What makes a minibinder better against Radial spoke head 14 homolog?

The target is Radial spoke head 14 homolog from Ovalentaria, and the binder is a 93-residue minibinder.

Target sequence: GKHAQNNHRAPSVMDPNRAPVAFGRRAVPQLFEQLQVQDPAHKVRALTSLCDLVHEPERLYQTVTGGERLQVLLQDDDAAVRSKTCELLHLVMNHSIGRK
Starting binder, the first parent: NKKGKKFLSKETWKEIAAILSIAWKLLIEVYKILKKDDDDDDEKVEEVIADARPIGALIKALLTSNDDDEAKRLLIKIKENIEEIEKYLAENN

Structure prediction before any mutation:
Amino acid sequence: GKHAQNNHRAPSVMDPNRAPVAFGRRAVPQLFEQLQVQDPAHKVRALTSLCDLVHEPERLYQTVTGGERLQVLLQDDDAAVRSKTCELLHLVMNHSIGRK
Amino acid sequence: NKKGKKFLSKETWKEIAAILSIAWKLLIEVYKILKKDDDDDDEKVEEVIADARPIGALIKALLTSNDDDEAKRLLIKIKENIEEIEKYLAENN
């Protein structure tokens, strides 16, 4: 969980491959806002952060109910965006069918 | 500018998008079923789960494919699982 770390150095490392994740209920909606940006790198980072979140039931629900917007990204001009969107769908499928 | 990389053709990506859009819509329907109370439908829910679970793994395999023929074969398997779920949902109407 929330504990952190057995780090002997600075524990707060931002991952440049991920978008910053808002606290609480804002996490998924804010990442969906970043998917409206035209820059493919921003889209991939937001999608990567979504991939990290969908193991949690409330985040999964928010992602599934926003899924129509993700359908557009399956046809995005950028191949990395398309691939990461597919990766997100794969994770959502796996977690959705893991009832309980 | 196009992303005409030699990994997957534009035609194959259109097929991928079409199939995965269908899978996403079915996921929403499956998710609605899973959010209901579990009652006398548990056996049918388990069948849907069994058909949907391979779709996730097949999508992951698709992500690593750089060969149009392999991607099309994976899409056929995904479509087969979608059809099983659609059959189940139709029988439950």

All the structures here are computer models, and the binding effects are predictions scored from those modelled interfaces, not laboratory measurements.

1. The first variant carries one mutation, Leu63 to Lys. Leu63 sits on the binder's helix 3, against the target's Ser83, Cys86 and Glu87. Variant Leu63 to Lys is annotated as affinity-lowering, a prediction that leaves the parent unchanged. The model gives no placement of Lys63 worth trusting. A likely reason is that a charged amine is a poor swap for a greasy side chain beside Cys86, even with the acidic Glu87 nearby.

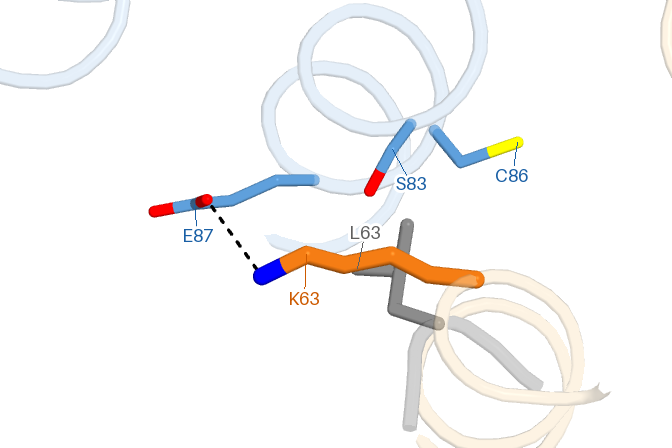
Leu63 to Lys in close-up, with the old side chain gray, the new one orange and the target's Ser83, Cys86 and Glu87 blue. Only one of the repeated predictions is pictured each time, with dashes for its possible hydrogen bonds; only those that persist from model to model count as bonds in the text.

2. Next is Ala17 to Leu, on the binder's helix 2. Ala17 rests against the target's Leu74 and Gln75. For the binder in complex with the target, the Ala17 to Leu variant is predicted to be an affinity-reducing change, so the parent stays. Where Leu17 would settle is unclear from the model. Leucine is as greasy as this site could ask for, so the problem is more likely its size: there may be no room for the extra bulk.

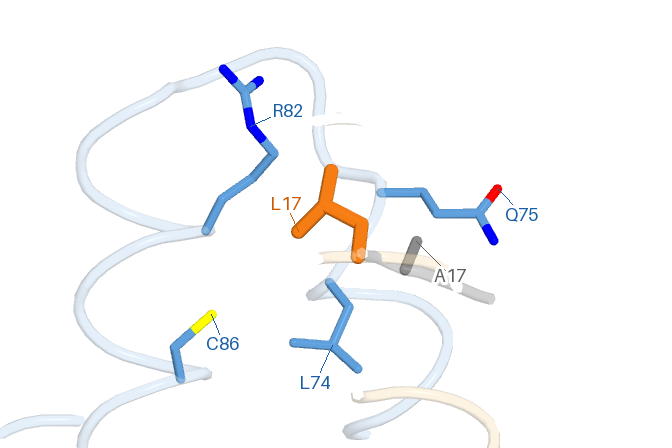
Ala17 to Leu in close-up, with the target's Leu74, Gln75, Arg82 and Cys86.

3. This variant has Arg53 to Lys, on helix 3, where Arg53 lies against the target's Ile97. The binder's grip on the target is thereby loosened, according to the prediction, and Arg53 is kept. The contacts of Lys53 can't be read reliably. Since lysine keeps the positive charge, charge alone is probably not what this position supplies; arginine's larger, flatter head group may matter.

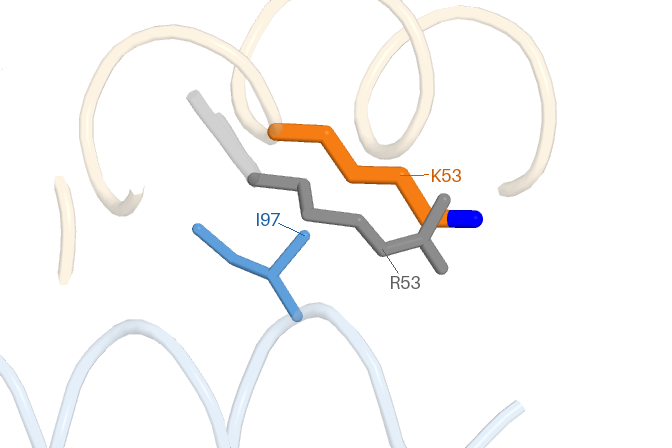
Arg53 to Lys in close-up, with the target's Ile97.

4. Three mutations arrive together: Trp13 to Val and Leu27 to Val on helix 2, and Lys60 to Ser on helix 3. In the parent, Trp13 covers the target's Arg82 and Cys86, Leu27 meets Val92 and Met93, and Lys60 lies on His90. Here is the call for the trio: predicted binding is far down, and the parent stands. No reliable contacts can be given for the new residues. All three side chains shrink, so lost contact area is a reasonable guess, but the variant can't say which loss matters most.

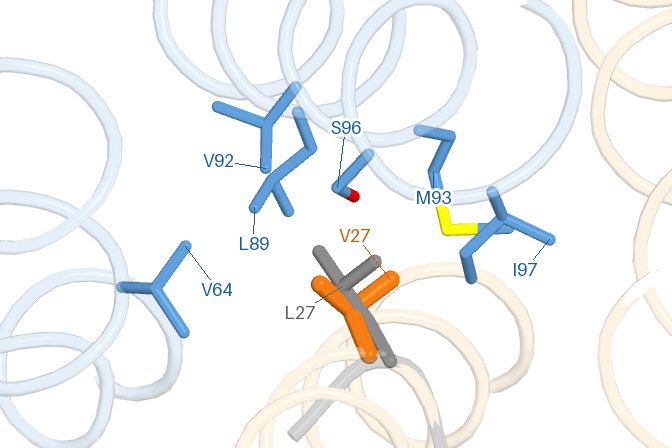
Leu27 to Val in close-up, with the target's Val64, Leu89, Val92, Met93, Ser96 and Ile97.

5. Another triple: Leu34 to Phe at the end of helix 2, Asp38 to Glu in the loop after it, and Ile55 to Val on helix 3. Leu34 only grazes the target's Ser96 and Arg99, Asp38 has no lasting contact, and Ile55 sits on Met93. When the three are modelled together, the complex with the target is predicted to be destabilized, and none is carried forward. The new contacts are too uncertain to interpret, so the blame can't be divided among the three.

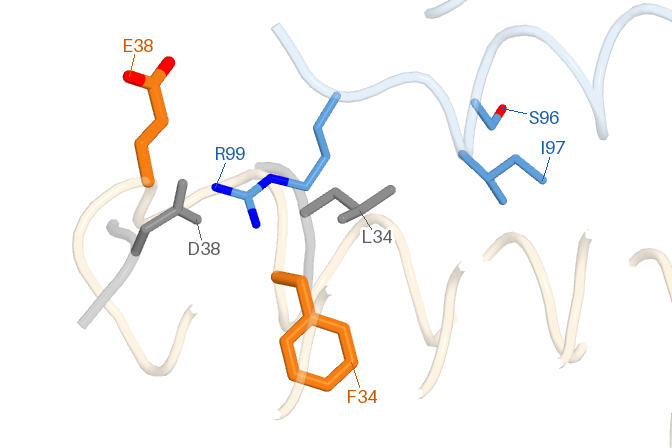
Leu34 to Phe and Asp38 to Glu in close-up, with the variant laid onto the earlier design's pose and the target's Ser96, Ile97 and Arg99 shown.

6. Lys5 to Ala is a mutation on helix 1, at a residue with no lasting contact with the target. Variant Lys5 to Ala is annotated as affinity-enhancing by the prediction, and it becomes the new parent. Ala5 doesn't touch the target either. The gains are elsewhere: the binder's Lys6 reaches the target's Ala79, Trp13 adds Ser83, and Leu34 adds Lys100. Any benefit therefore looks indirect, and the contacts don't show how it arises.

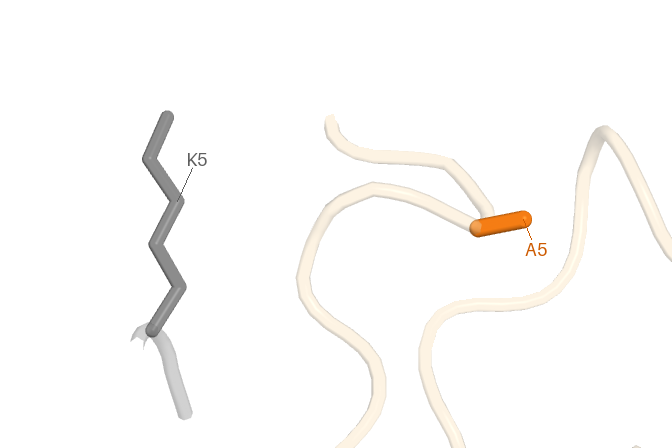
Lys5 to Ala in close-up, with the old binder laid onto the new pose and no target residue close enough to be drawn.

7. Ile28 to Val trims one carbon from a helix 2 residue that makes only light contact with the target's Val64. For the binder in complex with the target, this variant is predicted to be an affinity-neutral change, and the parent keeps Ile28. Val28 sits more firmly on Val64, and so does the binder's Trp24. Against that, Trp24 loses its side-chain hydrogen bond to the backbone of Gly67, and Trp13 loses Cys86. These gains and losses may roughly cancel.

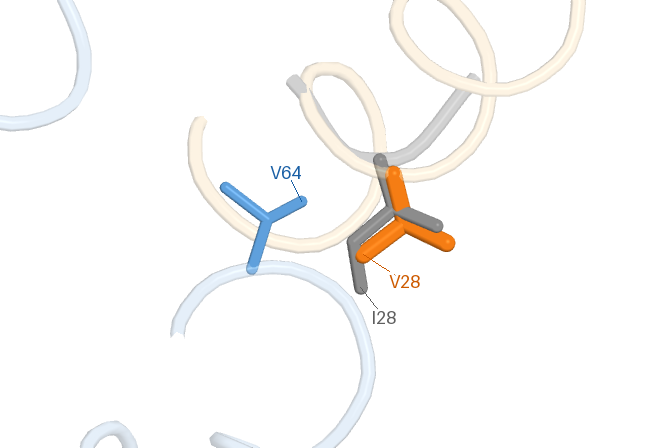
Ile28 to Val in close-up, with the target's Val64.

8. Lys35 to Met replaces a charged residue near the end of helix 2 that lies against the target's Tyr61. The binder's grip on the target is predicted to stay as it was, so Lys35 remains in the parent. Met35 has no lasting contact with the target, while the binder's Leu20 picks up Cys86. The Tyr61 contact was probably worth little.

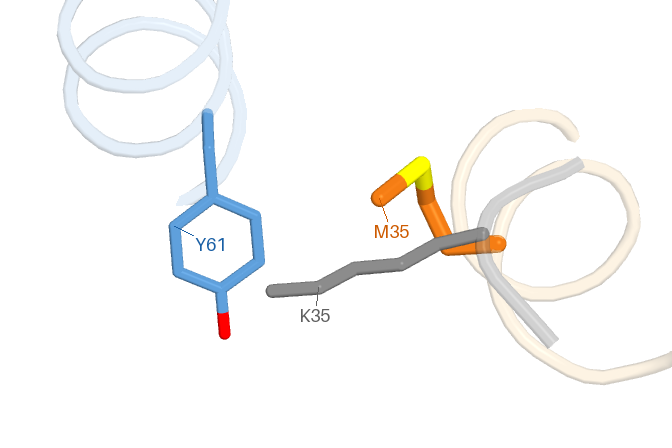
Lys35 to Met in close-up, with the target's Tyr61.

9. Ile55 to Leu is a swap between side chains of equal size but different branching, on helix 3 against the target's Met93. Here is the call: binding is down, by prediction, and Ile55 stays. Leu55 still touches Met93, but the binder's Leu34 and Ile49 both lose Lys100. The different shape may shift the helix slightly, though the contacts don't settle it.

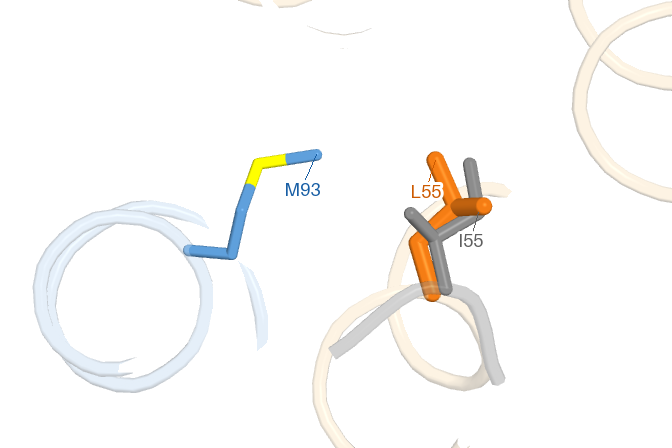
Ile55 to Leu in close-up, with the target's Met93.

10. Trp13 to Ser changes the large aromatic on helix 2 that covers the target's Arg82, Ser83 and Cys86. When it is modelled, the complex with the target is strongly destabilized, by prediction, and Trp13 is kept. Ser13 has no dependable placement. The likely cause is the loss of a broad aromatic surface, which a small polar side chain can't replace.

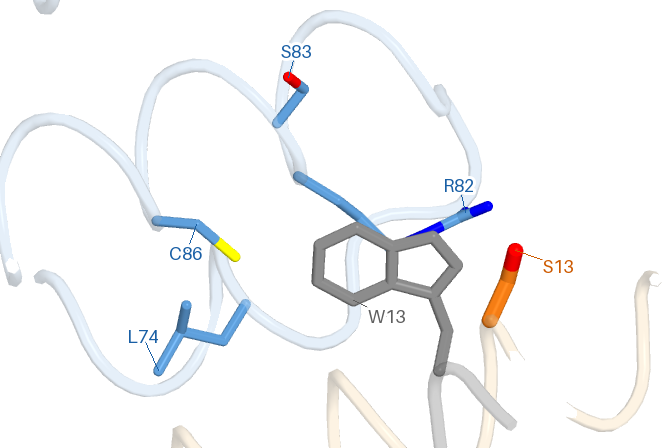
Trp13 to Ser in close-up, with the target's Leu74, Arg82, Ser83 and Cys86.

11. Val45 to Ser falls in the loop before the binder's strand, where Val45 lies against the target's Lys100. Variant Val45 to Ser is annotated as affinity-enhancing, again a prediction, and the new parent carries Ser45 along with Ala5. Residue 45 now shares a backbone-to-backbone hydrogen bond with Lys100. Leu34 moves from Lys100 to Gly98 and Arg99, and Ala52 moves from Ile97 to Met93, while Leu27 loses Val92. A small polar residue probably suits this loop beside a charged lysine better than a greasy one.

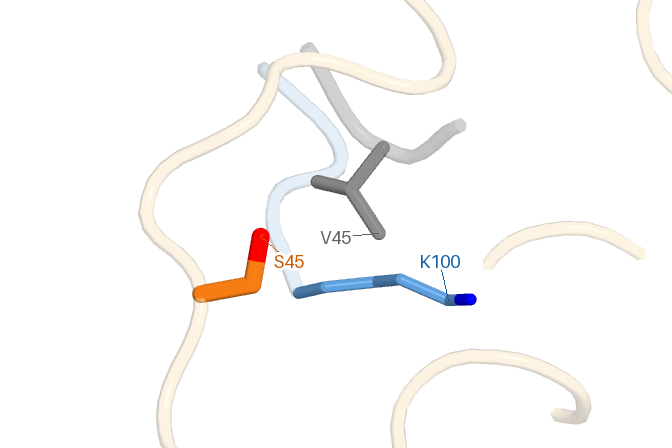
Val45 to Ser in close-up, with the old binder laid onto the new pose and the target's Lys100 shown.

12. Lys35 to Asp reverses the charge at a position that, in this parent, only brushes the target's Tyr61. For the binder in complex with the target, it is predicted to be an affinity-reducing change, and the parent keeps Lys35. Asp35 touches nothing lastingly. Leu34 loses Gly98 and Arg99 and Ala52 loses Met93, though Leu27 gains Val92 and Ile49 gains Ile97. Uncharged Met35 was predicted neutral in the earlier parent, so the new negative charge is a likelier culprit than the missing positive one.

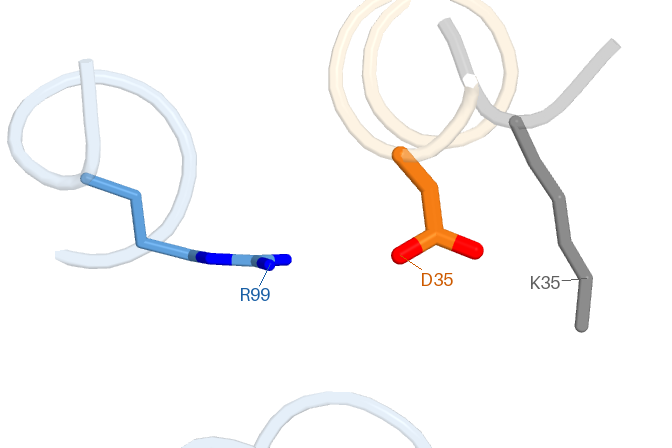
Lys35 to Asp in close-up, with the old binder laid onto the new pose and the target's Arg99 shown.

13. Arg53 to His revisits helix 3. In this parent Arg53 shares a backbone-to-backbone hydrogen bond with the target's Met93 and lies against Asn94. The binder's grip is thereby much loosened, the prediction says, and Arg53 stays. His53 merely skims Ile97, and the bond to Met93 is gone. Leu34 and Ala52 lose contacts too, while Tyr31 gains Ser96. Histidine's shorter reach may be part of the reason.

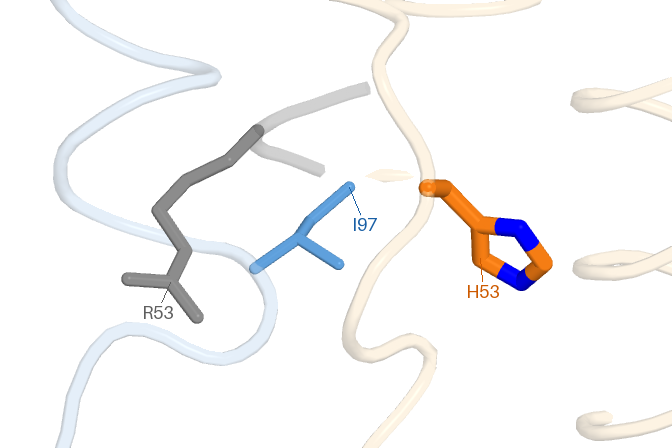
Arg53 to His in close-up, with the old binder laid onto the new pose and the target's Ile97 shown.

14. Ala52 to Ile adds bulk at the start of helix 3, where Ala52 sits on the target's Met93. Here is the call: predicted binding is down, and Ala52 is retained. Ile52 lies on Ile97 instead, joined there by Ile49. In exchange, Arg53 loses its backbone hydrogen bond with Met93, and Leu34 loses Gly98 and Arg99. The larger side chain probably pushes its neighbours out of place.

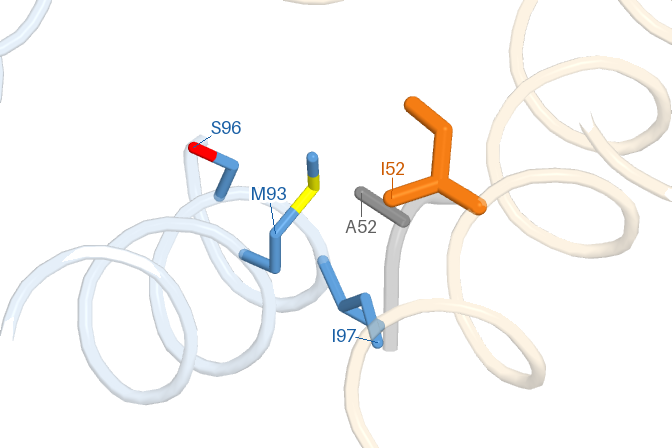
Ala52 to Ile in close-up, with the target's Met93, Ser96 and Ile97.

15. Leu27 to Gln puts a polar amide at a helix 2 position that meets the target's Val64 and Met93. When it is modelled, the complex is predicted to be destabilized, and Leu27 stays. Yet Gln27 touches Val64, Val92, Met93 and Ile97, and its side chain hydrogen bonds to the backbone of Val92. More contacts don't rescue it, perhaps because burying an amide among greasy residues is costly.

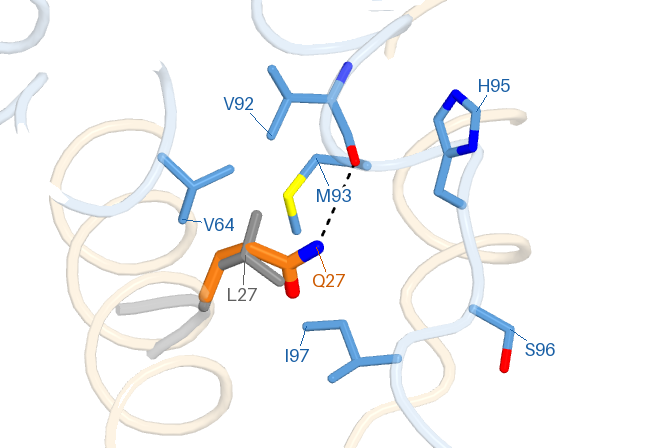
Leu27 to Gln in close-up, with the target's Val64, Val92, Met93, His95, Ser96 and Ile97.

16. Ala17 to Leu returns, now in the parent with Ala5 and Ser45. Ala17 still touches the target's Leu74 and Gln75. The variant is annotated as strongly affinity-lowering, by prediction, and Ala17 stays. Leu17 again has no trustworthy position, and excess size remains the simplest explanation.

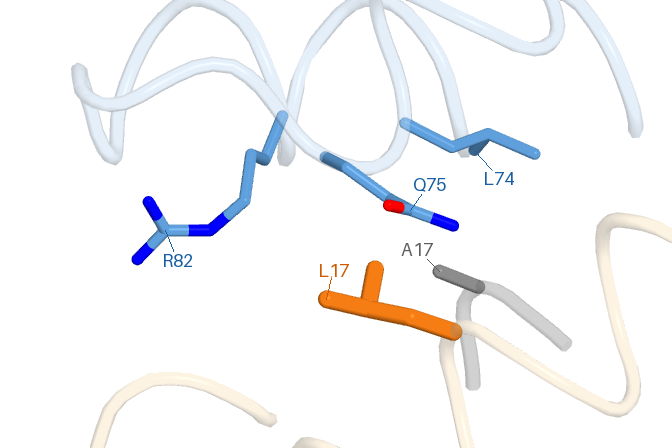
Ala17 to Leu in close-up, with the target's Leu74, Gln75 and Arg82.

17. Three mutations come together: Gly4 to Phe on helix 1, and Ala17 to Ser and Trp24 to Thr on helix 2. Gly4 has no lasting contact, Ala17 touches the target's Leu74 and Gln75, and Trp24 spreads over Val64, Gly67, Leu70, Gln71 and Leu89. For the binder in complex with the target, the trio is predicted to be an affinity-enhancing change, and all three join the parent. Phe4 reaches Ser83, Ser17 keeps Leu74, and Thr24 keeps only Gly67 and Gln71. Ser21 now hydrogen bonds to Gln71 through both its backbone and its side chain. Those bonds may help offset the lost tryptophan surface, but no single mutation can be credited.

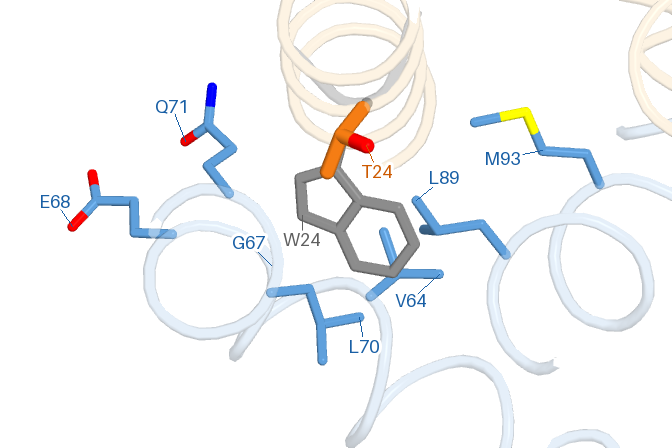
Trp24 to Thr in close-up, with the target's Val64, Gly67, Glu68, Leu70, Gln71, Leu89 and Met93.

18. Ile49 to Leu alters the binder's strand, where Ile49 shares a backbone-to-backbone hydrogen bond with the target's Ile97. The binder's grip is much loosened, by prediction, and Ile49 stays. Leu49 just grazes Arg99. The backbone bonds from residues 49 and 50 to Ile97, and from Glu47 to Arg99, all disappear, though Gly56 gains one to His90. Isoleucine generally suits strands better than leucine, which may be why the edge pairing fails.

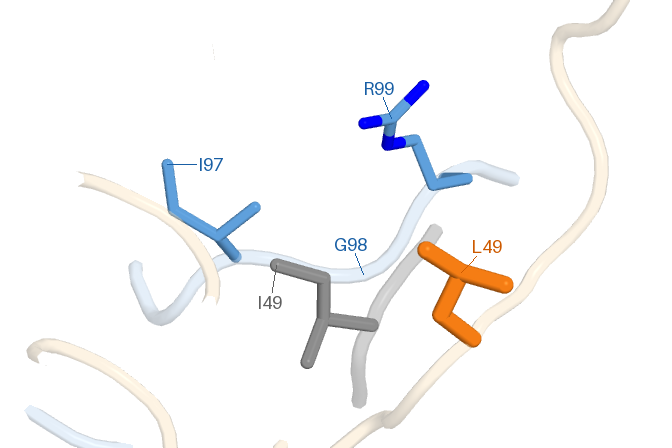
Ile49 to Leu in close-up, with the target's Ile97, Gly98 and Arg99.

The overall best is therefore the parent from variant 17, with Phe4, Ala5, Ser17, Thr24 and Ser45. It is predicted to bind far better than the starting design.

Final binder: NKKFAKFLSKETWKEISAILSIATKLLIEVYKILKKDDDDDDEKSEEVIADARPIGALIKALLTSNDDDEAKRLLIKIKENIEEIEKYLAENN

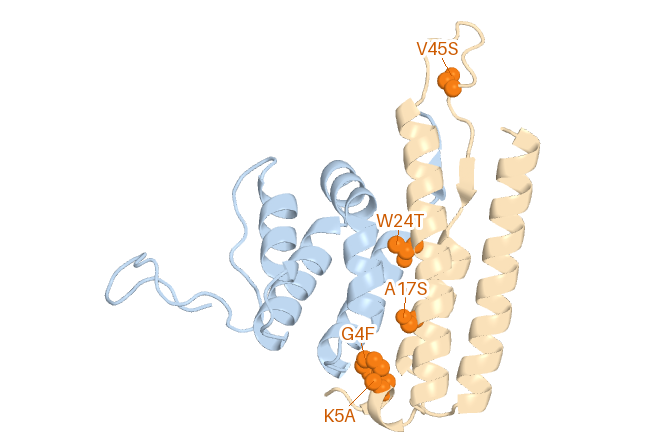
The whole final complex, with the target pale blue, the binder pale orange, and the side chains that differ from the start as orange spheres.

So what does this target want from a binder? The predictions favor a large aromatic at 13, over the target's Arg82 and Cys86, and a greasy leucine at 27, against Val64 and Met93. Leu63 also looks worth keeping beside Cys86 and Glu87, though only lysine was tried there. Isoleucine is favored at 55 against Met93, where even leucine is predicted to be worse.

The strand and the start of helix 3 matter as much. Ile49 is favored where the backbone pairs with the target's Ile97, and Arg53 where it meets Met93, Asn94 and His95; neither lysine nor histidine replaces it. Keep 52 small, and 17 too: leucine fails there twice, while serine is tolerated within a winning trio. Serine is favored at 45, beside Lys100.

Position 28 accepts isoleucine or valine about equally, and 35 takes lysine or methionine but not aspartate. Phe4 and Thr24 are promising but untested alone, and the benefit of Ala5 has no clear contact behind it. Above all, the predictions warn against charge or polarity in the greasy patches, bulk at the tight spots, and anything that disturbs the backbone pairing along the strand.